The starting design is a 121-residue nanobody with no settled position on its target, a DUF3892 domain-containing protein from Caulobacterales. Every structure and binding effect here is computed, not measured.

Target: MTKRAEITWIAQNGRHSTYERITHVGGASPKPWALTIKEAIKLLDGGKWRFFVVRDEVEVKIEALTSRTGARYLKTANDRNEPHELLTLPANPEFEAETAASA

Starting nanobody: QWQLVESGGGLVQAGGSLRLSCTASGFTISNAFVGWYRQTAGNEREWVAWILEGGFSGYADSVKGRFTISRDNAKNTVYLQMNSLKPEDTAVYYCAAMTLLSSLTGDNIYWGQGTPVTVSS

The predicted pose of the binder on its target:
């Protein structure tokens, strides 16, 4: 049975290319969760998990792709290549804690 | 053997503050996804706050702006600073450590024993 989770926020590093800018994804249901982009891709590739976003009350599935340079990344099914829709998701305001201060 | 020990709970008047501590042994807390949860009688454990690798933290809406999670890697300890406490914050507070993967899957979560917090009006 394939498990499903809604992505509702992202974390990003603006110093990275558009394809690598997203560092984490997360959601709130059924309980709050977070994953690195690498872990999310690993779950997708494993076939036991699916991710989606909700746009205008419609579920849009998340796909893992490989860029021309070989980088693995996530996008919604509505995007052709660049992860435009994912990049419009809010940063979770509660995850604004300074990353450098924790290092 | 991996263990988590919570401390810092107690009785406090509304508007007061408490600082909870969660100290790990048997593993390095900086490599873990660590969360605070709370539970009232007859209810499931409710997520309160998480701290991630890289310093990202998150909070439930009910505690945002009042609670702060932080980590002291030298002491292998995660803290929950609870300010402006309300009677509805009364619960047993649990610390949990897991991999990021476990935060989604729910498997292989390591729980502390819990520390009771009572907020009187």
């Amino acid at each position: 049975m394939t498990k499903r989770a809604e992505i509702t926020w992202i974390a990003q590093n603006g110093r990275h290319s558009t394809y690598e800018r997203i560092t984490h994804v997360g959601g709130a249901s059924p309980k709050p969760w977070a994953l690195t982009i690498k872990e999310a891709i690993k779950l997708l590739d494993g076939g036991k998990w699916r991710f989606f976003v909700v746009r205008d009350e419609v579920e849009v599935k998340i796909e893992a792709l490989t860029s021309r340079t070989g980088a693995r990344y996530l996008k919604t099914a509505n995007d052709r290549n660049e992860p435009h829709e994912l990049l419009t998701l809010p940063a979770n305001p509660e995850f604004e804690a300074e990353t450098a201060a924790s290092a | 053997q991996w263990q988590l020990v919570e401390s810092g709970g107690g009785l406090v008047q509304a508007g007061g503050s408490l600082r909870l501590s969660c100290t790990a042994s048997g593993f390095t807390i900086s490599n873990a996804f660590v969360g605070w949860y709370r539970q009232t009688a007859g209810n499931e454990r409710e997520w309160v706050a998480w701290i991630l690798e890289g310093g990202f933290s998150g909070y439930a809406d009910s505690v945002k702006g009042r609670f702060t999670i932080s980590r002291d890697n030298a002491k292998n300890t995660v803290y929950l600073q609870m300010n402006s406490l309300k009677p509805e914050d009364t619960a047993v507070y649990y610390c949990a450590a897991m991999t990021l993967l476990s935060s989604l899957t729910g498997d292989n979560i390591y729980w502390g024993q819990g520390t009771p917090v009572t907020v009187s009006s």

Numbering runs sequentially along each chain, with no antibody scheme. All mutations are in the nanobody, and each variant is built on and compared with the baseline, the best design so far.

## Variant 1: W50I+S103Y

W50 in CDR2 and S103 in CDR3 have no assignable contacts. Does W50I+S103Y, shrinking one and enlarging the other, hurt binding?

Result: Yes, predicted binding suffers. The nanobody still has no reliable placement, and neither mutation can be blamed alone.

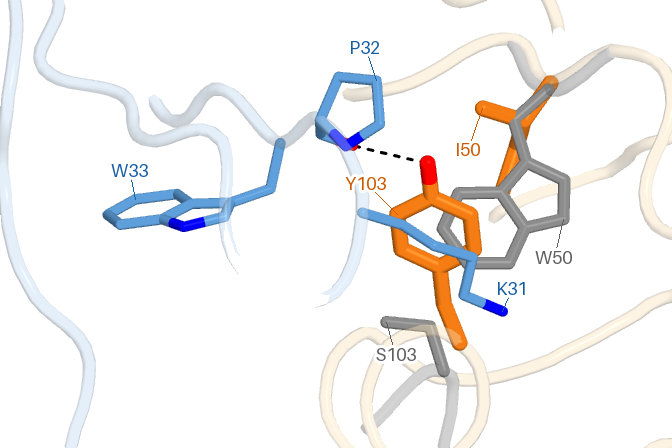
W50I+S103Y near target K31, P32 and W33, with the old binder overlaid on the new pose, old side chains gray, new ones orange and target residues blue. These views use one predicted model apiece and draw its polar contacts as dashes; a bond that most other predictions lack is treated as absent in the text.

## Variant 2: L104V

L104V shortens a CDR3 leucine whose partners are undefined. How would you characterise its impact on the bound state?

Result: The modelled bound state is destabilised. No dependable pose emerges to explain why.

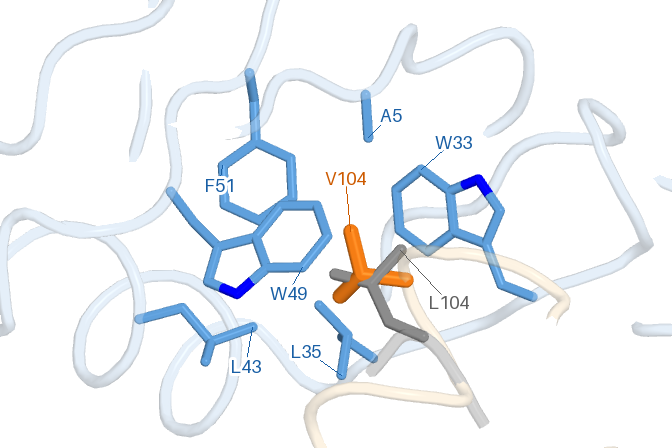
L104V beside target W33, L35, W49 and F51.

## Variant 3: S57L+S103E

Two serines without known partners change, adding a hydrophobic group to CDR2 and a negative charge to CDR3. Is S57L+S103E harmful or helpful?

Result: Harmful, the prediction suggests. Docking remains uncertain, as does the cause.

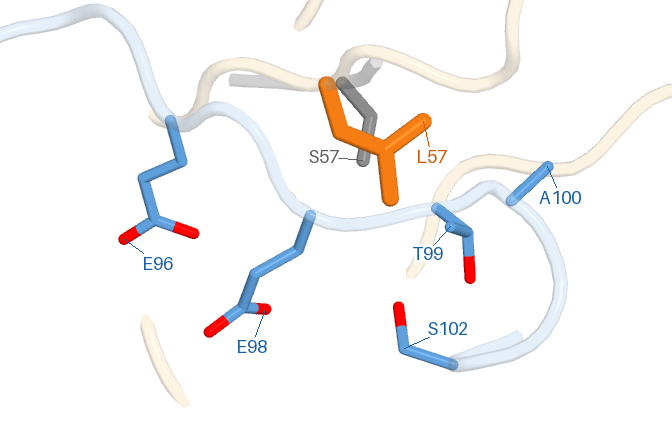
S57L near target E96, E98 and T99, with the old binder overlaid on the new pose.

## Variant 4: L100W

L100 is another CDR3 leucine with no established contacts. Would the bulkier L100W variant hurt the nanobody's grip?

Result: Yes, it is expected to weaken binding. The large ring brings no clear binding mode.

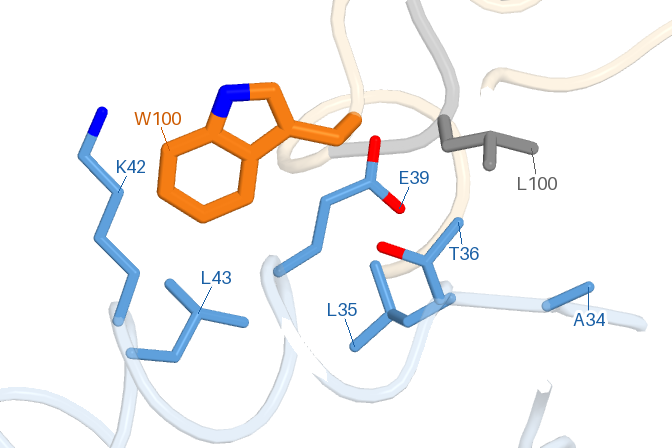
L100W beside target A34, L35, T36 and E39.

## Variant 5: S57I+L104Y

S57I+L104Y puts a branched hydrophobe in CDR2 and an aromatic ring in CDR3 of the unplaced baseline. Does it do anything to binding at all?

Result: Yes, it weakens computed binding, with no trustworthy contacts to interpret.

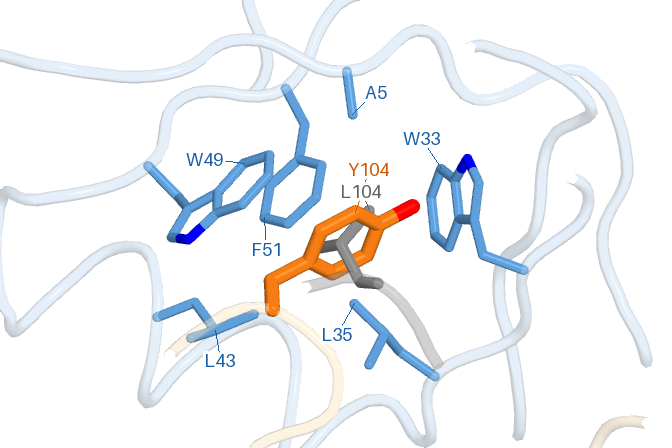
L104Y among target W33, L35, W49 and F51.

## Variant 6: L104W

Tryptophan offers more hydrophobic surface than CDR3's L104, whose contacts remain unknown. Does L104W hurt binding?

Result: Yes, it hurts in the model. Extra bulk leaves the pose unresolved.

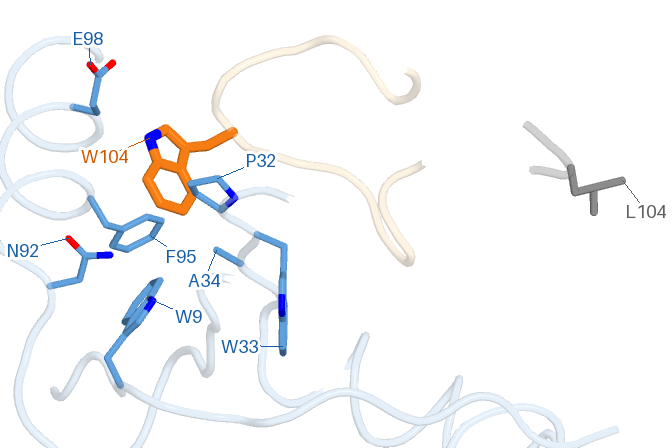
L104W near target W9, P32 and W33, with the old binder overlaid on the new pose.

## Variant 7: L104D

L104D swaps the same leucine for a short, charged side chain. What is its impact on the bound state?

Result: The bound state is predicted to be destabilised, again without a firm pose. Smaller, larger and charged replacements all lose, hinting that leucine suits this position. The starting design remains the baseline.

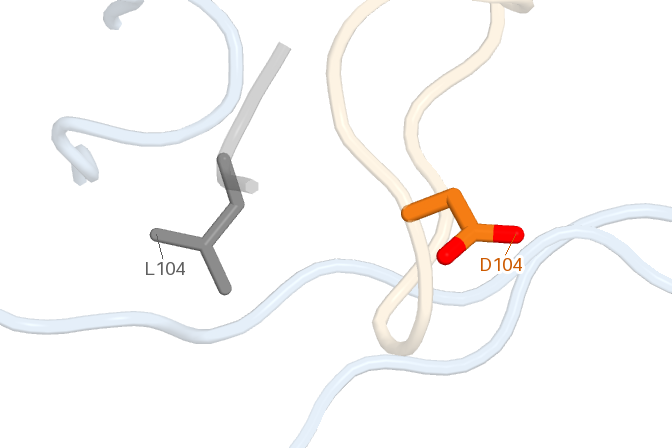
L104D, with the old binder overlaid on the new pose and no target residue near enough to draw.

## Variant 8: F56Y

F56Y adds a hydroxyl to a CDR2 ring with no defined partners. Is it harmful or helpful?

Result: Helpful, by a large predicted margin. The nanobody now takes a definite position, with Y56 against target A11 and N92. Tyrosine plausibly suits this mixed surface, offering a ring to the alanine and a polar tip near the asparagine, though no hydrogen bond is identified. This becomes the baseline.

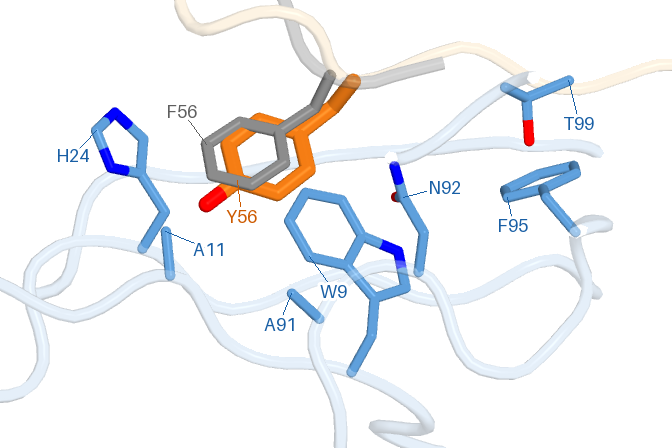
F56Y beside target W9, A11, N92 and F95.

## Variant 9: Y56F+L100A

Y56 rests on target A11 and N92, while L100 covers strand residues A34 and L35. Would Y56F+L100A hurt the nanobody's grip?

Result: Yes, modelled binding weakens. F56 meets target A11 and F95, and A100 only grazes A34, L35 and E39. The nanobody shifts, its F33 leaving target P32 and W33 while its W50 picks up W33. Either the missing hydroxyl or the reduced packing could be responsible.

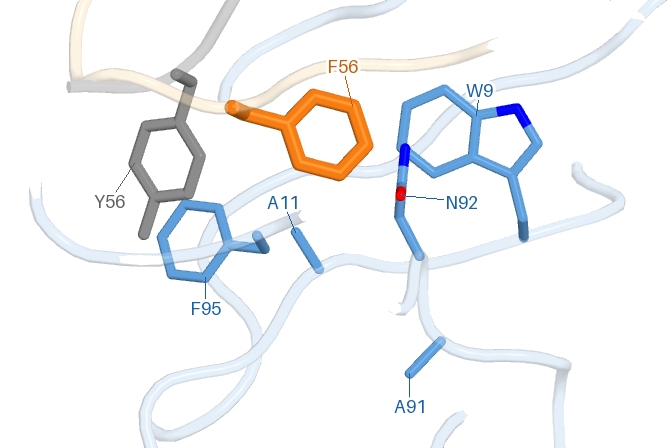
Y56F beside target A11, N92 and F95.

## Variant 10: Y56V+L101Y

The baseline's Y56 contacts target A11 and N92, and CDR3's L101 leans on L43 in a target helix. Does Y56V+L101Y do anything to binding?

Result: Yes, it sharply weakens predicted binding, and the pose becomes unreliable. Losing the ring at 56 is a plausible cause, but L101Y may contribute.

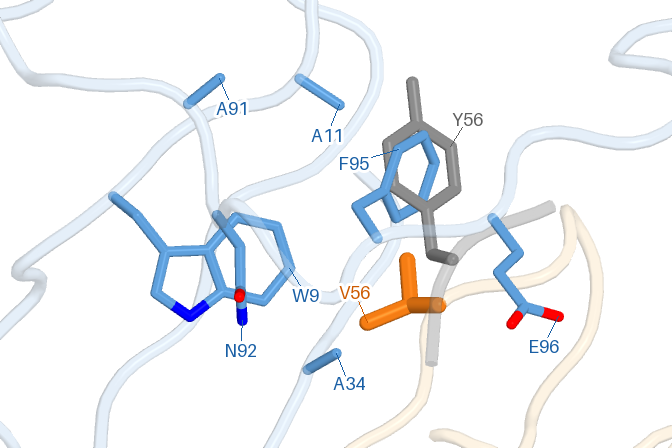
Y56V near target W9, A11, N92 and F95.

## Variant 11: G55T+Y56S

In CDR2, G55 makes no lasting contact, while Y56 lies against target A11 and N92. Does G55T+Y56S hurt binding?

Result: Yes, computed binding suffers badly, and no clear placement survives. Serine keeps a hydroxyl but lacks the ring's reach, and threonine may restrict the loop; their effects cannot be separated.

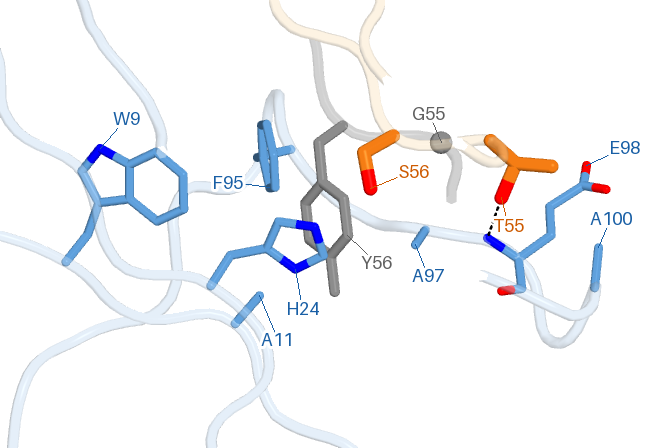
G55T+Y56S near target W9, A11, H24 and F95.

## Variant 12: L100F

L100 sits against target A34 and L35. How would you characterise the impact of L100F on the bound state?

Result: The modelled bound state is strongly destabilised. F100 touches target A34 and T36 but misses L35, and nanobody F33 loses target P32. The flat ring probably fits this strand less well than leucine does.

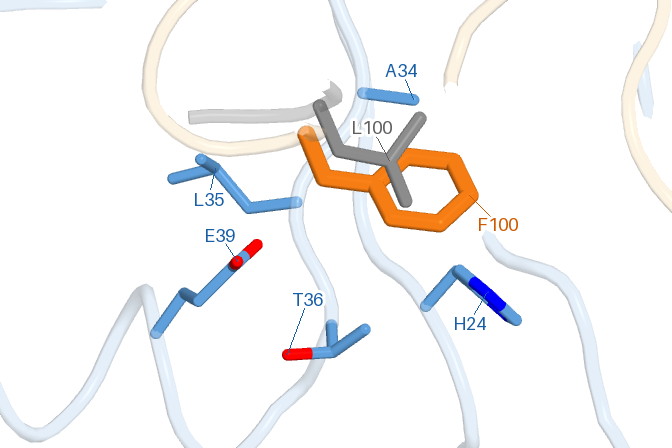
L100F beside target A34, L35 and T36.

## Variant 13: Y56P

Y56P puts proline where tyrosine meets target A11 and N92. Is it harmful or helpful?

Result: Very harmful, according to the prediction, and the docking turns uncertain. Proline removes the aromatic surface and constrains the backbone, either of which could unsettle CDR2.

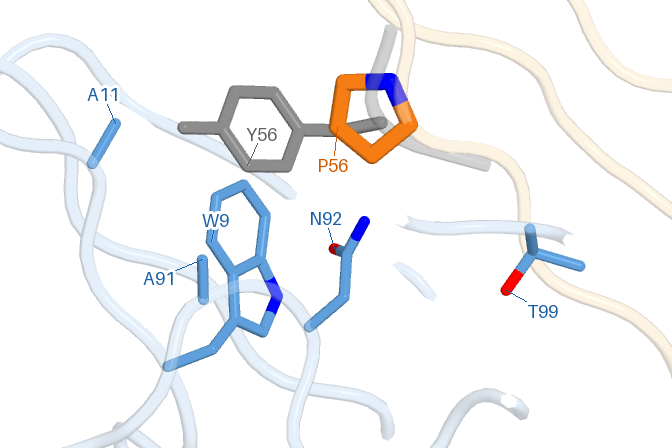
Y56P overlaid on the earlier design's pose, near target W9, A11 and N92.

## Variant 14: L100V

Valine is one carbon smaller than the leucine contacting target A34 and L35. Would L100V hurt the nanobody's grip?

Result: Yes, predicted binding is far weaker, with no dependable pose. Valine may fall short of the strand, suggesting that shape matters here as well as hydrophobicity.

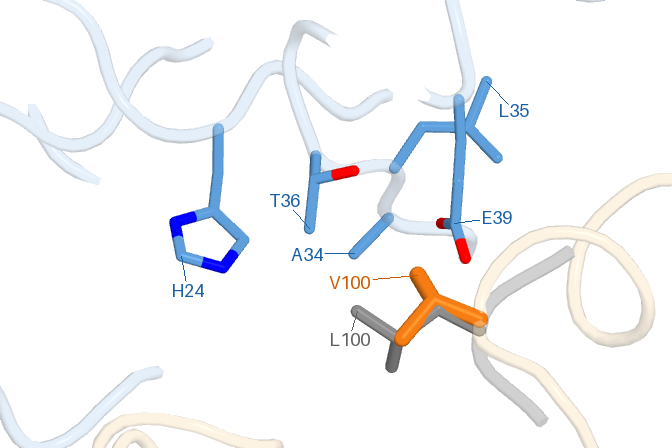
L100V near target A34, L35 and T36.

## Variant 15: I29L+L52I

I29 in CDR1 has no consistent target contact, and L52 in CDR2 just brushes target W9 and A34. Does I29L+L52I, which only moves side-chain branch points, do anything to binding at all?

Result: Yes, it greatly strengthens predicted binding. The pose adjusts and I52 settles against target H24 and A34, while L29 still lacks a steady partner. Branching nearer the backbone may fit I52 to these strand residues, but an indirect contribution from I29L remains possible. Both join F56Y in the baseline.

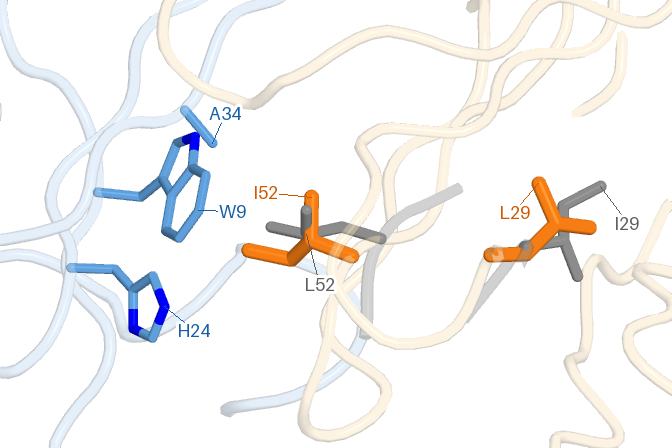
I29L+L52I, with target W9, H24 and A34.

## Variant 16: W50Y+G55V

In CDR2, W50 spans target W9 and P32, and G55 now skims F95. Does W50Y+G55V hurt binding?

Result: Yes, it hurts computed binding. The nanobody moves, Y50 keeps only target P32, and V55 finds no stable contact. The smaller ring may be unable to bridge both partners, or valine may strain the loop.

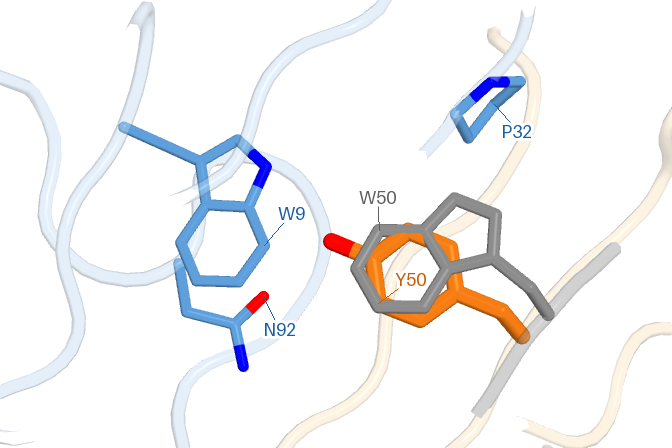
W50Y beside target W9, P32 and N92.

## What this target wants

The best design is variant 15, carrying I29L+L52I+F56Y, with a confidently modelled interface and far better predicted binding than the start.

Final nanobody: QWQLVESGGGLVQAGGSLRLSCTASGFTLSNAFVGWYRQTAGNEREWVAWIIEGGYSGYADSVKGRFTISRDNAKNTVYLQMNSLKPEDTAVYYCAAMTLLSSLTGDNIYWGQGTPVTVSS

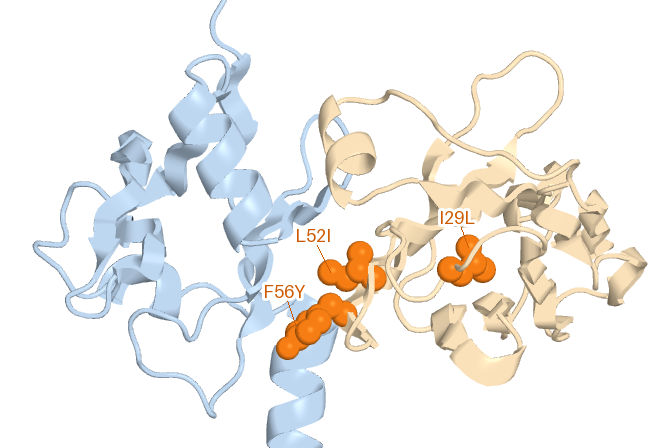
The whole final complex, with the target pale blue, the nanobody pale orange and side chains that differ from the start as orange spheres.

In CDR2, the predictions favor tyrosine at 56, against target A11, N92 and F95, and isoleucine at 52, against H24 and A34, though I52 is tested only alongside I29L. Nanobody aromatics F33, W47 and W50 gather around target P32, with W50 also reaching W9.

In CDR3, they favor keeping the leucines: L100 on target L35, L101 on L43, and L104 among W33, L35, W49 and F51. Replacements at 104 are tested only in the starting design, and L101 changes only in a pair.

Polar contacts complete the modelled interface. Nanobody E53 hydrogen-bonds to target H24, S57 makes a backbone hydrogen bond with target N92, and S103 bonds to the backbone of target A34. Target E94 packs against nanobody Y59 and forms a salt bridge with framework K64.

The predictions argue against losing the ring at 56, resizing the leucines at 100 and 104, or putting a negative charge at 104. Paired changes involving W50, G55, S57 or S103 also fare worse. What they favor here is fine adjustment, on the scale of an added hydroxyl or a relocated methyl group.